The target was a DUF3024 domain-containing protein.

Target sequence: MDTLTAKRMEALLRGYIAEKIPPSMRTAVRLVYKMEEDRVTLTEERPEPPQYGWTGKDLAQFRLEQGAWSLYAKDETGQWTMAESLAPRHDFEDQLEQFELDPAGLFWK

Starting binder sequence: SEEVRRLQAMREDLLKEAREILKNPKKSRMKRRALESVREYLRRVTEGIIAEHPEEVREEYKKLMAFLEELLKKIEEREAAAQ

A model of the two together, with the target as the first chain:
Amino acid sequence: MDTLTAKRMEALLRGYIAEKIPPSMRTAVRLVYKMEEDRVTLTEERPEPPQYGWTGKDLAQFRLEQGAWSLYAKDETGQWTMAESLAPRHDFEDQLEQFELDPAGLFWK
Amino acid sequence: SEEVRRLQAMREDLLKEAREILKNPKKSRMKRRALESVREYLRRVTEGIIAEHPEEVREEYKKLMAFLEELLKKIEEREAAAQ
């Protein structure tokens, strides 16, 4: 994807993350994203005292396929599987909304 | 202290988030999971490294964990009643 589109998506993702987890709770949990050429991976991170650092759990991956965004969830084997109940969407923000609502309970288990 | 103020701010946010979950549980899966993540964090601190904190701070962690457990119990009761 082009640079302008990537910058718009990063701004959207940062705004989403900031709105969903209050600042005072961010010592206990945070959402992070990794943006690549054709995909965005969302990961929930938690500290696990007494050890230092953050442990991640992948929640969802948005993949740009044939001009539309498809949503993937991890199956029981740890592999990415397309969420067949969610149709691909041209607008990334539409898919982010479906991830939030999670009507089939695939991402927020 | 600074840590006590941080924990008190967390208490206020936990209450606010729990109230939002109770208003609309089906649209609050993410918030619900965030509260569970905070519970696990507090459990680890109170069972693991709590002795590294001053007594005032240790008491605030314990109060906050008990408060969060009460909030989650209310949410669970609401979810059970909706079944």

All structures and effects on binding described here were predicted computationally, and none was measured in a laboratory.

## Design 1: position 13

The starting binder, the first parent, received glutamate in place of Asp13, which had touched target Pro22 and Met25 and hydrogen-bonded to target Ser24. The modelled interaction became much weaker, and the mutation was dropped. Glu13 touched only target Ser24, without the hydrogen bond, and binder Arg6 lost its bond to target Thr27. The longer side chain probably fitted poorly in this setting.

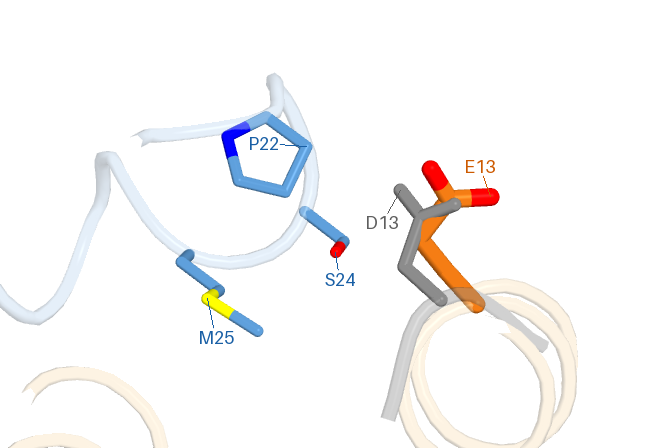
Glutamate (orange) in place of Asp13 (gray), with target Pro22, Ser24 and Met25 (blue). These views use one predicted model apiece and draw its polar contacts as dashes; only those that persist from model to model count as bonds in the text.

## Design 2: positions 17 and 37

Methionine in place of Glu17 accompanied alanine in place of Ser37. The glutamate had touched target Pro22, and the serine target Val29 and Arg46. The pair was predicted to stabilize the complex, and this design became the parent. Met17 reached target Met25 as well as Pro22, while Ala37 kept the serine's partners. Less polar side chains may suit these largely hydrophobic contacts, although neither mutation was tested alone.

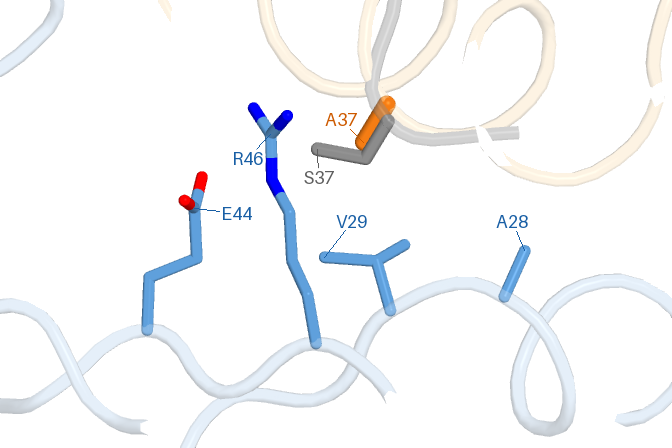
Alanine in place of Ser37, with target Ala28, Val29, Glu44 and Arg46.

## Design 3: positions 37 and 41

Valine was put in place of both Ala37, beside target Val29 and Arg46, and Tyr41, which lay against target Thr27, Ala28 and Pro47. A large destabilization was predicted, so the parent stayed. Val37 kept the same neighbours, but Val41 no longer reached target Thr27. Loss of the broad aromatic ring, or valine's poor fit to a helix, could be responsible.

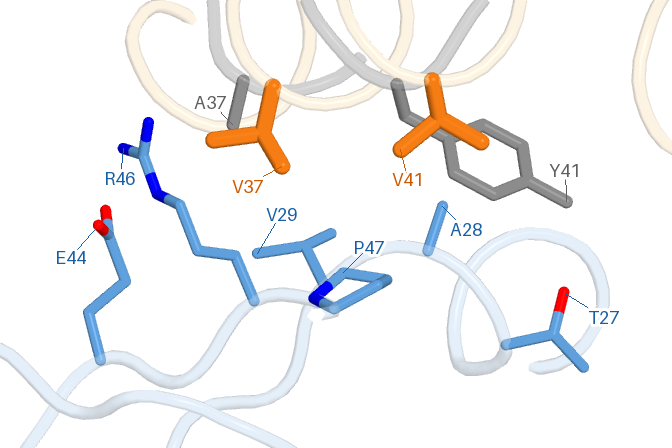
Valines in place of Ala37 and Tyr41, with target Thr27, Ala28, Val29, Arg46 and Pro47.

## Design 4: position 30

This design carried phenylalanine in place of Met30, which had contacted target Lys20 and Trp108. Predicted binding was essentially unchanged, and methionine was retained. The ring additionally reached target Ile21 and Leu31, suggesting room for a larger hydrophobic group but little benefit from it.

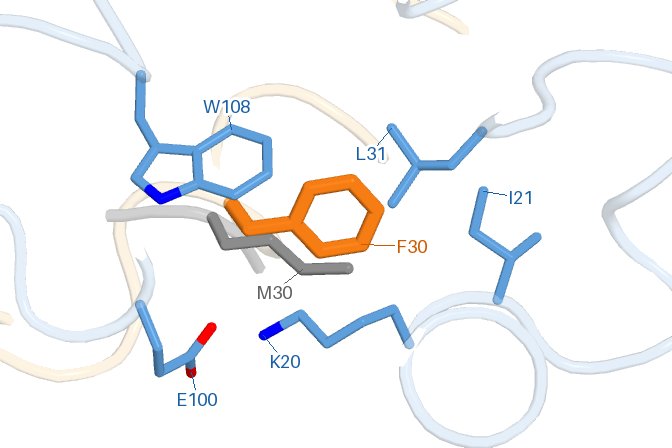
Phenylalanine in place of Met30, with target Lys20, Ile21, Leu31 and Trp108.

## Design 5: positions 45 and 49

Alanine in place of Val45, which had no consistent target contact, was combined with valine in place of Ile49, a loop residue that grazed target Pro49. The modelled interaction held steady, and neither mutation was kept. Neither new residue consistently met the target, so both positions seemed peripheral.

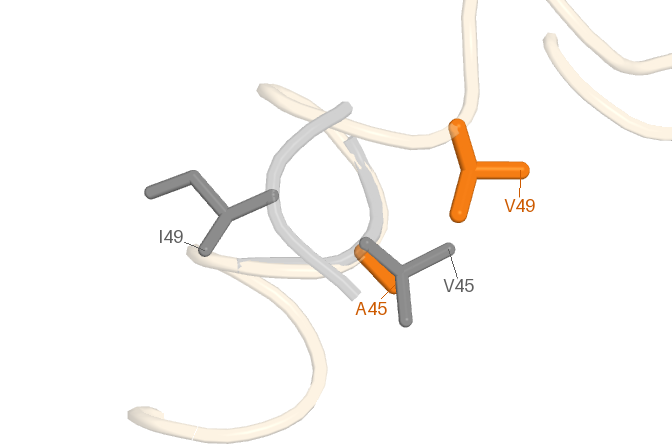
Alanine in place of Val45 and valine in place of Ile49, with the parent overlaid on the new pose and no target residue near enough to draw.

## Design 6: positions 29 and 31

The mutations were leucine in place of Arg29 and glutamate in place of Lys31. Arg29 had touched target Asp102, Gly105 and Trp108, hydrogen-bonding to the Asp102 backbone, while Lys31 sat near the similarly charged target Lys20. Predicted stability hardly moved, and the parent remained. Glu31 formed a salt bridge with target Lys20, but Leu29 kept only target Trp108, so gain and loss may have cancelled.

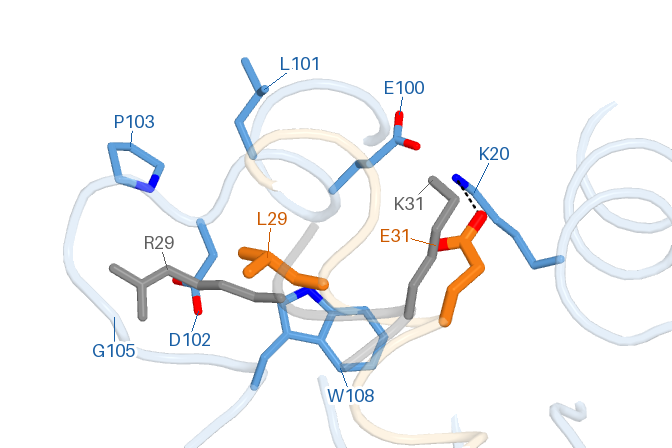
Leucine in place of Arg29 and glutamate in place of Lys31, with target Lys20, Asp102, Gly105 and Trp108.

## Design 7: position 9

The binder's first helix received lysine in place of Ala9, which had only brushed target Ser24. The modelled interaction grew stronger, and the mutation was carried forward. Lys9 also merely skimmed that serine, so its own contacts did not explain the gain. Elsewhere, the backbones of binder Lys27 and Arg29 gained hydrogen bonds to target Lys20 and Glu100, respectively, and binder Lys31 no longer sat near target Lys20.

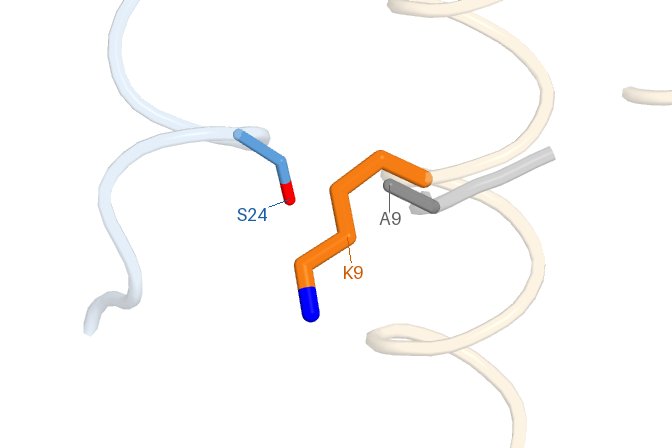
Lysine in place of Ala9, with target Ser24.

## Design 8: positions 33 and 34

The binder's second helix received lysine in place of Arg33 and leucine in place of Ala34. Arg33 had touched target Leu59 and Trp108 and paired with target Glu44, but lay near the target's positive Arg46 and Lys57. Ala34 had scarcely reached target Val29. Together the mutations were predicted to stabilize the complex, and both entered the parent.

Lys33 touched target Trp108 and hydrogen-bonded to the target Lys109 backbone, while Leu34 nestled against target Ile21, Val29 and Trp108. Binder Arg29 also gained a salt bridge to target Asp102. Better hydrophobic filling and reduced repulsion may both have contributed.

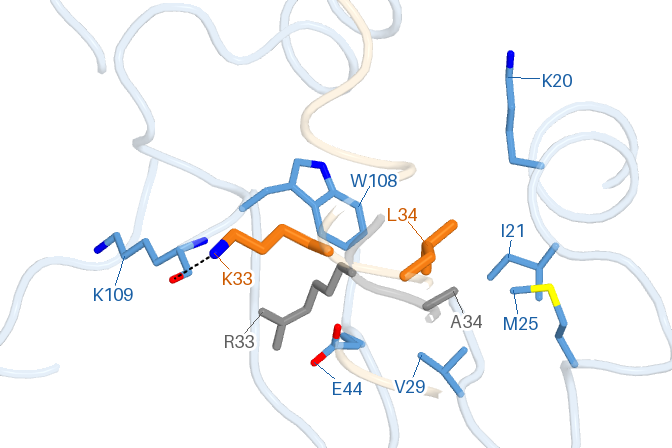
Lysine in place of Arg33 and leucine in place of Ala34, with target Ile21, Val29, Glu44, Trp108 and Lys109.

## Design 9: positions 33 and 34

Glutamate in place of Lys33 and valine in place of Leu34 altered the same residues, both of which had touched target Trp108. This weakened the modelled interaction, and both mutations were discarded. Glu33 formed a salt bridge with target Arg46, but approached the negative target Glu44 and lacked the lysine's backbone bond. Val34 only grazed target Met25 and Val29, probably leaving the hydrophobic patch underfilled.

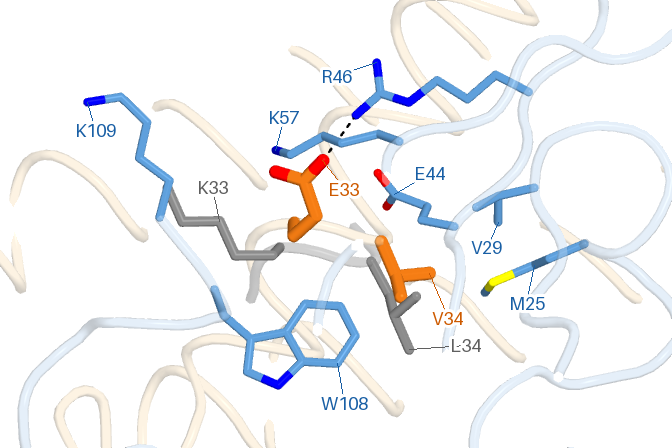
Glutamate in place of Lys33 and valine in place of Leu34, with target Met25, Val29, Glu44, Arg46 and Trp108.

## Design 10: positions 10 and 13

Phenylalanine in place of Met10 was paired with glutamate in place of Asp13. Met10 had rested on target Ser24 and Met25, and Asp13 had engaged target Pro22 and Ser24. No appreciable change in stability was predicted, and the parent stood. Phe10 kept the methionine's partners, while Glu13 hydrogen-bonded to target Ser24 and the target backbone at Ser24 and Met25. Glutamate's cost in design 1 therefore appeared to depend on the surrounding sequence.

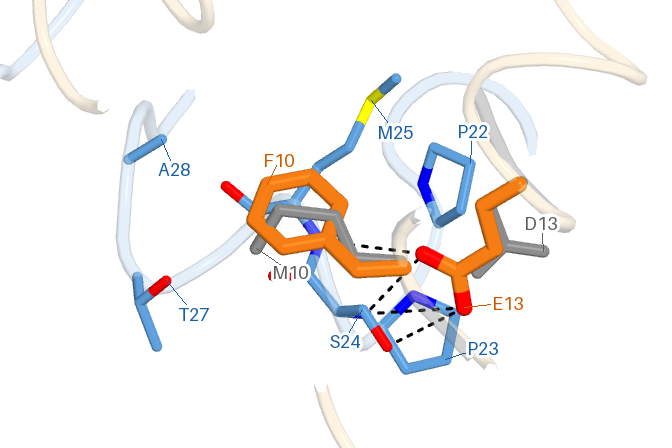
Phenylalanine in place of Met10 and glutamate in place of Asp13, with target Pro22, Ser24 and Met25.

## Design 11: position 30

Tyrosine was introduced in place of Met30, which now contacted target Tyr16, Lys20, Glu100 and Trp108. The complex was predicted to be far less stable, and methionine stayed. Tyr30 hydrogen-bonded to the target Lys20 backbone but lost target Tyr16 and Glu100. Because phenylalanine had been tolerated in an earlier parent, the hydroxyl group or crowding by the newer binder Leu34 may have been the cause.

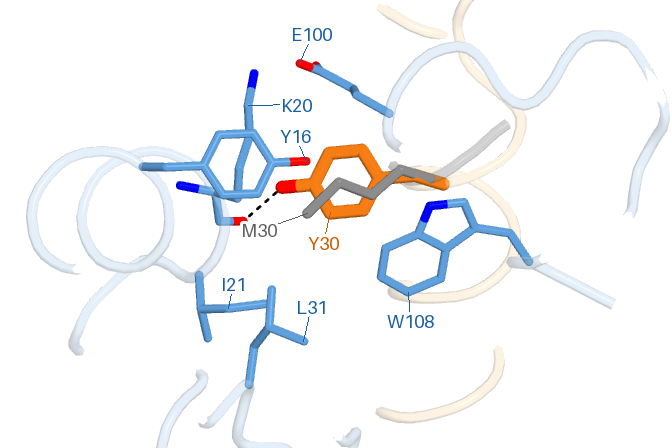
Tyrosine in place of Met30, with target Tyr16, Lys20, Glu100 and Trp108.

## Design 12: positions 30 and 34

Asparagine in place of Met30 came with tryptophan in place of Leu34, changing residues that both leaned on target Trp108. The modelled interaction got weaker, and neither was adopted. Asn30 hydrogen-bonded to target Glu100 but lost target Tyr16 and Lys20. Trp34 kept the leucine's partners, added target Lys20 and Leu31, and hydrogen-bonded to target Glu44. Lost hydrophobic contact at position 30 or excess bulk at 34 may have outweighed these additions.

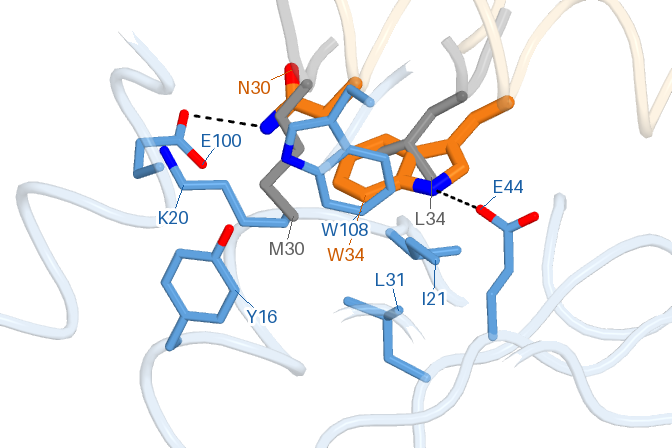
Asparagine in place of Met30 and tryptophan in place of Leu34, with target Tyr16, Lys20, Glu44, Glu100 and Trp108.

## Design 13: position 49

This design had threonine in place of Ile49, which rested against target Pro49. The mutation was neutral for predicted binding and was not retained. Thr49 made only glancing contact with target Pro49 and Pro50, again suggesting a minor position.

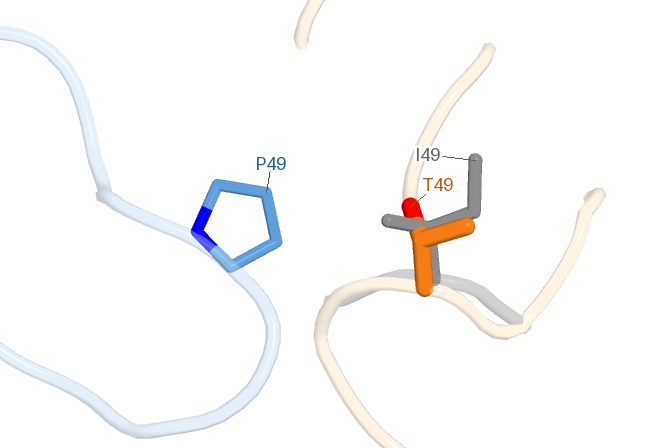
Threonine in place of Ile49, with target Pro49.

## Design 14: positions 27 and 44

Phenylalanine in place of Lys27, beside target Leu101, was combined with lysine in place of Arg44, beside target Pro49. The modelled interaction was about as strong as before, leaving the parent unchanged. Phe27 still touched target Leu101, while Lys44 bonded to the target Pro47 backbone and formed a salt bridge with target Glu48. Competition from water may limit the value of such polar contacts.

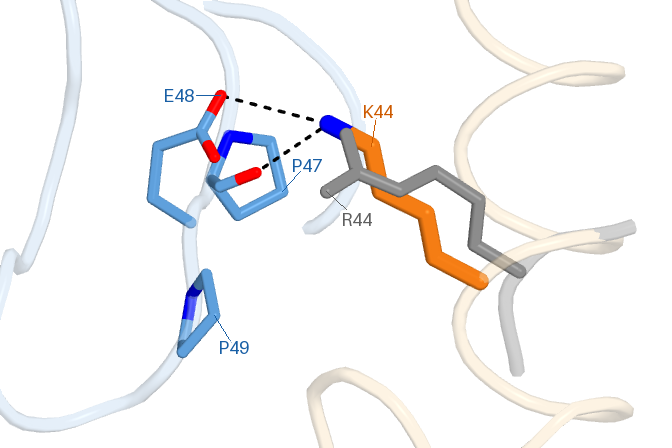
Lysine in place of Arg44, with target Pro47, Glu48 and Pro49.

## Design 15: positions 37 and 44

The binder received glutamate in place of Ala37, which touched target Val29 and Arg46, and methionine in place of Arg44, which touched target Pro49. Predicted stability remained similar, and neither mutation was kept. Met44 preserved the proline contact. Glu37 formed a salt bridge with target Arg46 but lay near target Glu44, so repulsion possibly offset attraction.

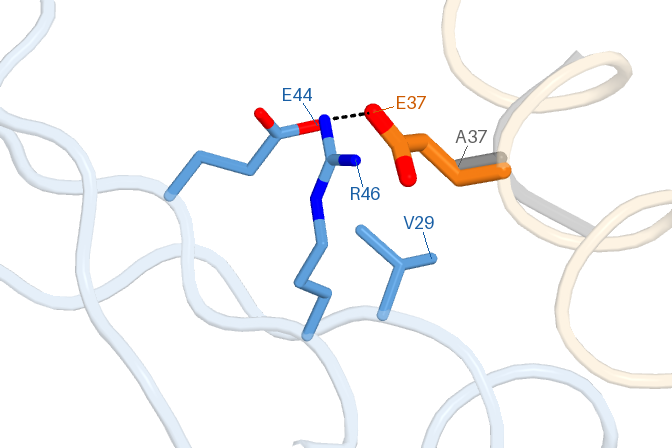
Glutamate in place of Ala37, with target Val29, Glu44 and Arg46.

## Design 16: position 34

The sole mutation was tryptophan in place of Leu34, which contacted target Ile21, Val29 and Trp108. It was predicted to destabilize the complex and was dropped. Trp34 kept those partners and added target Leu31 and Glu44, but the rigid ring was perhaps too large to sit comfortably. Binder Arg29 lost its salt bridge to target Asp102, although that had also happened in design 15 without a net penalty.

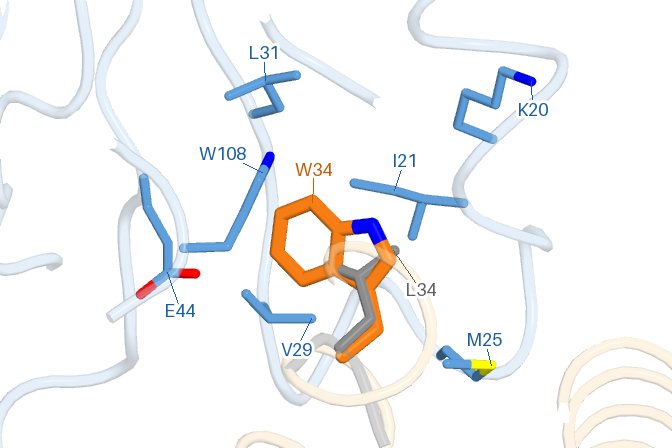
Tryptophan in place of Leu34, with target Ile21, Val29, Leu31, Glu44 and Trp108.

## Final design and target preferences

Design 8 was the best overall, with a much stronger modelled interaction than the starting binder and a confidently predicted interface. It carried lysine in place of Ala9, methionine in place of Glu17, lysine in place of Arg33, leucine in place of Ala34 and alanine in place of Ser37.

Final binder sequence: SEEVRRLQKMREDLLKMAREILKNPKKSRMKRKLLEAVREYLRRVTEGIIAEHPEEVREEYKKLMAFLEELLKKIEEREAAAQ

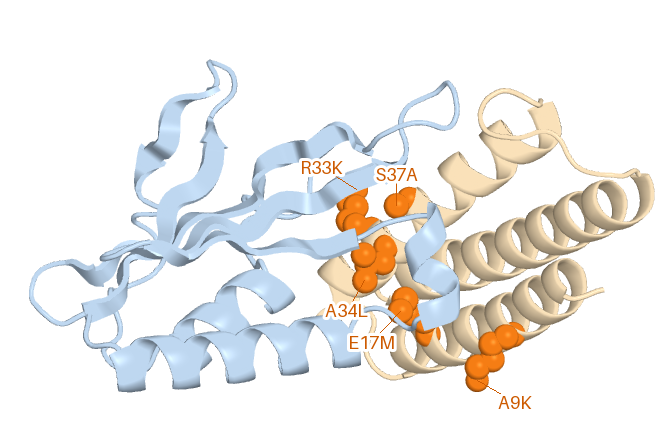
The final complex, with the target pale blue, the binder pale orange and side chains differing from the start as orange spheres.

The predictions favored medium-sized hydrophobic side chains at the heart of the interface. Binder Met10, Leu14, Met17 and Val38 gathered around target Met25, while binder Met30 and Leu34 covered target Trp108 and its neighbours. Around these, the preferred binder had aspartate at 13 for target Ser24, a small alanine at 37 against target Val29, and tyrosine at 41 spanning target Thr27, Ala28 and Pro47. Lysine at 33 avoided nearby positive charges, and lysine at 9 helped for unclear reasons. Support for the choices at 17, 33, 37 and 41 came only from paired mutations.

The predictions argued against tyrosine at binder position 30, tryptophan at 34 and, in the starting sequence, glutamate at 13. They also disfavored valines at 37 and 41 together, and glutamate at 33 with valine at 34. Binder positions 27, 44, 45 and 49 tolerated the mutations tried. Overall, a well-sized hydrophobic fit appeared to matter more for predicted binding than added bulk or extra salt bridges.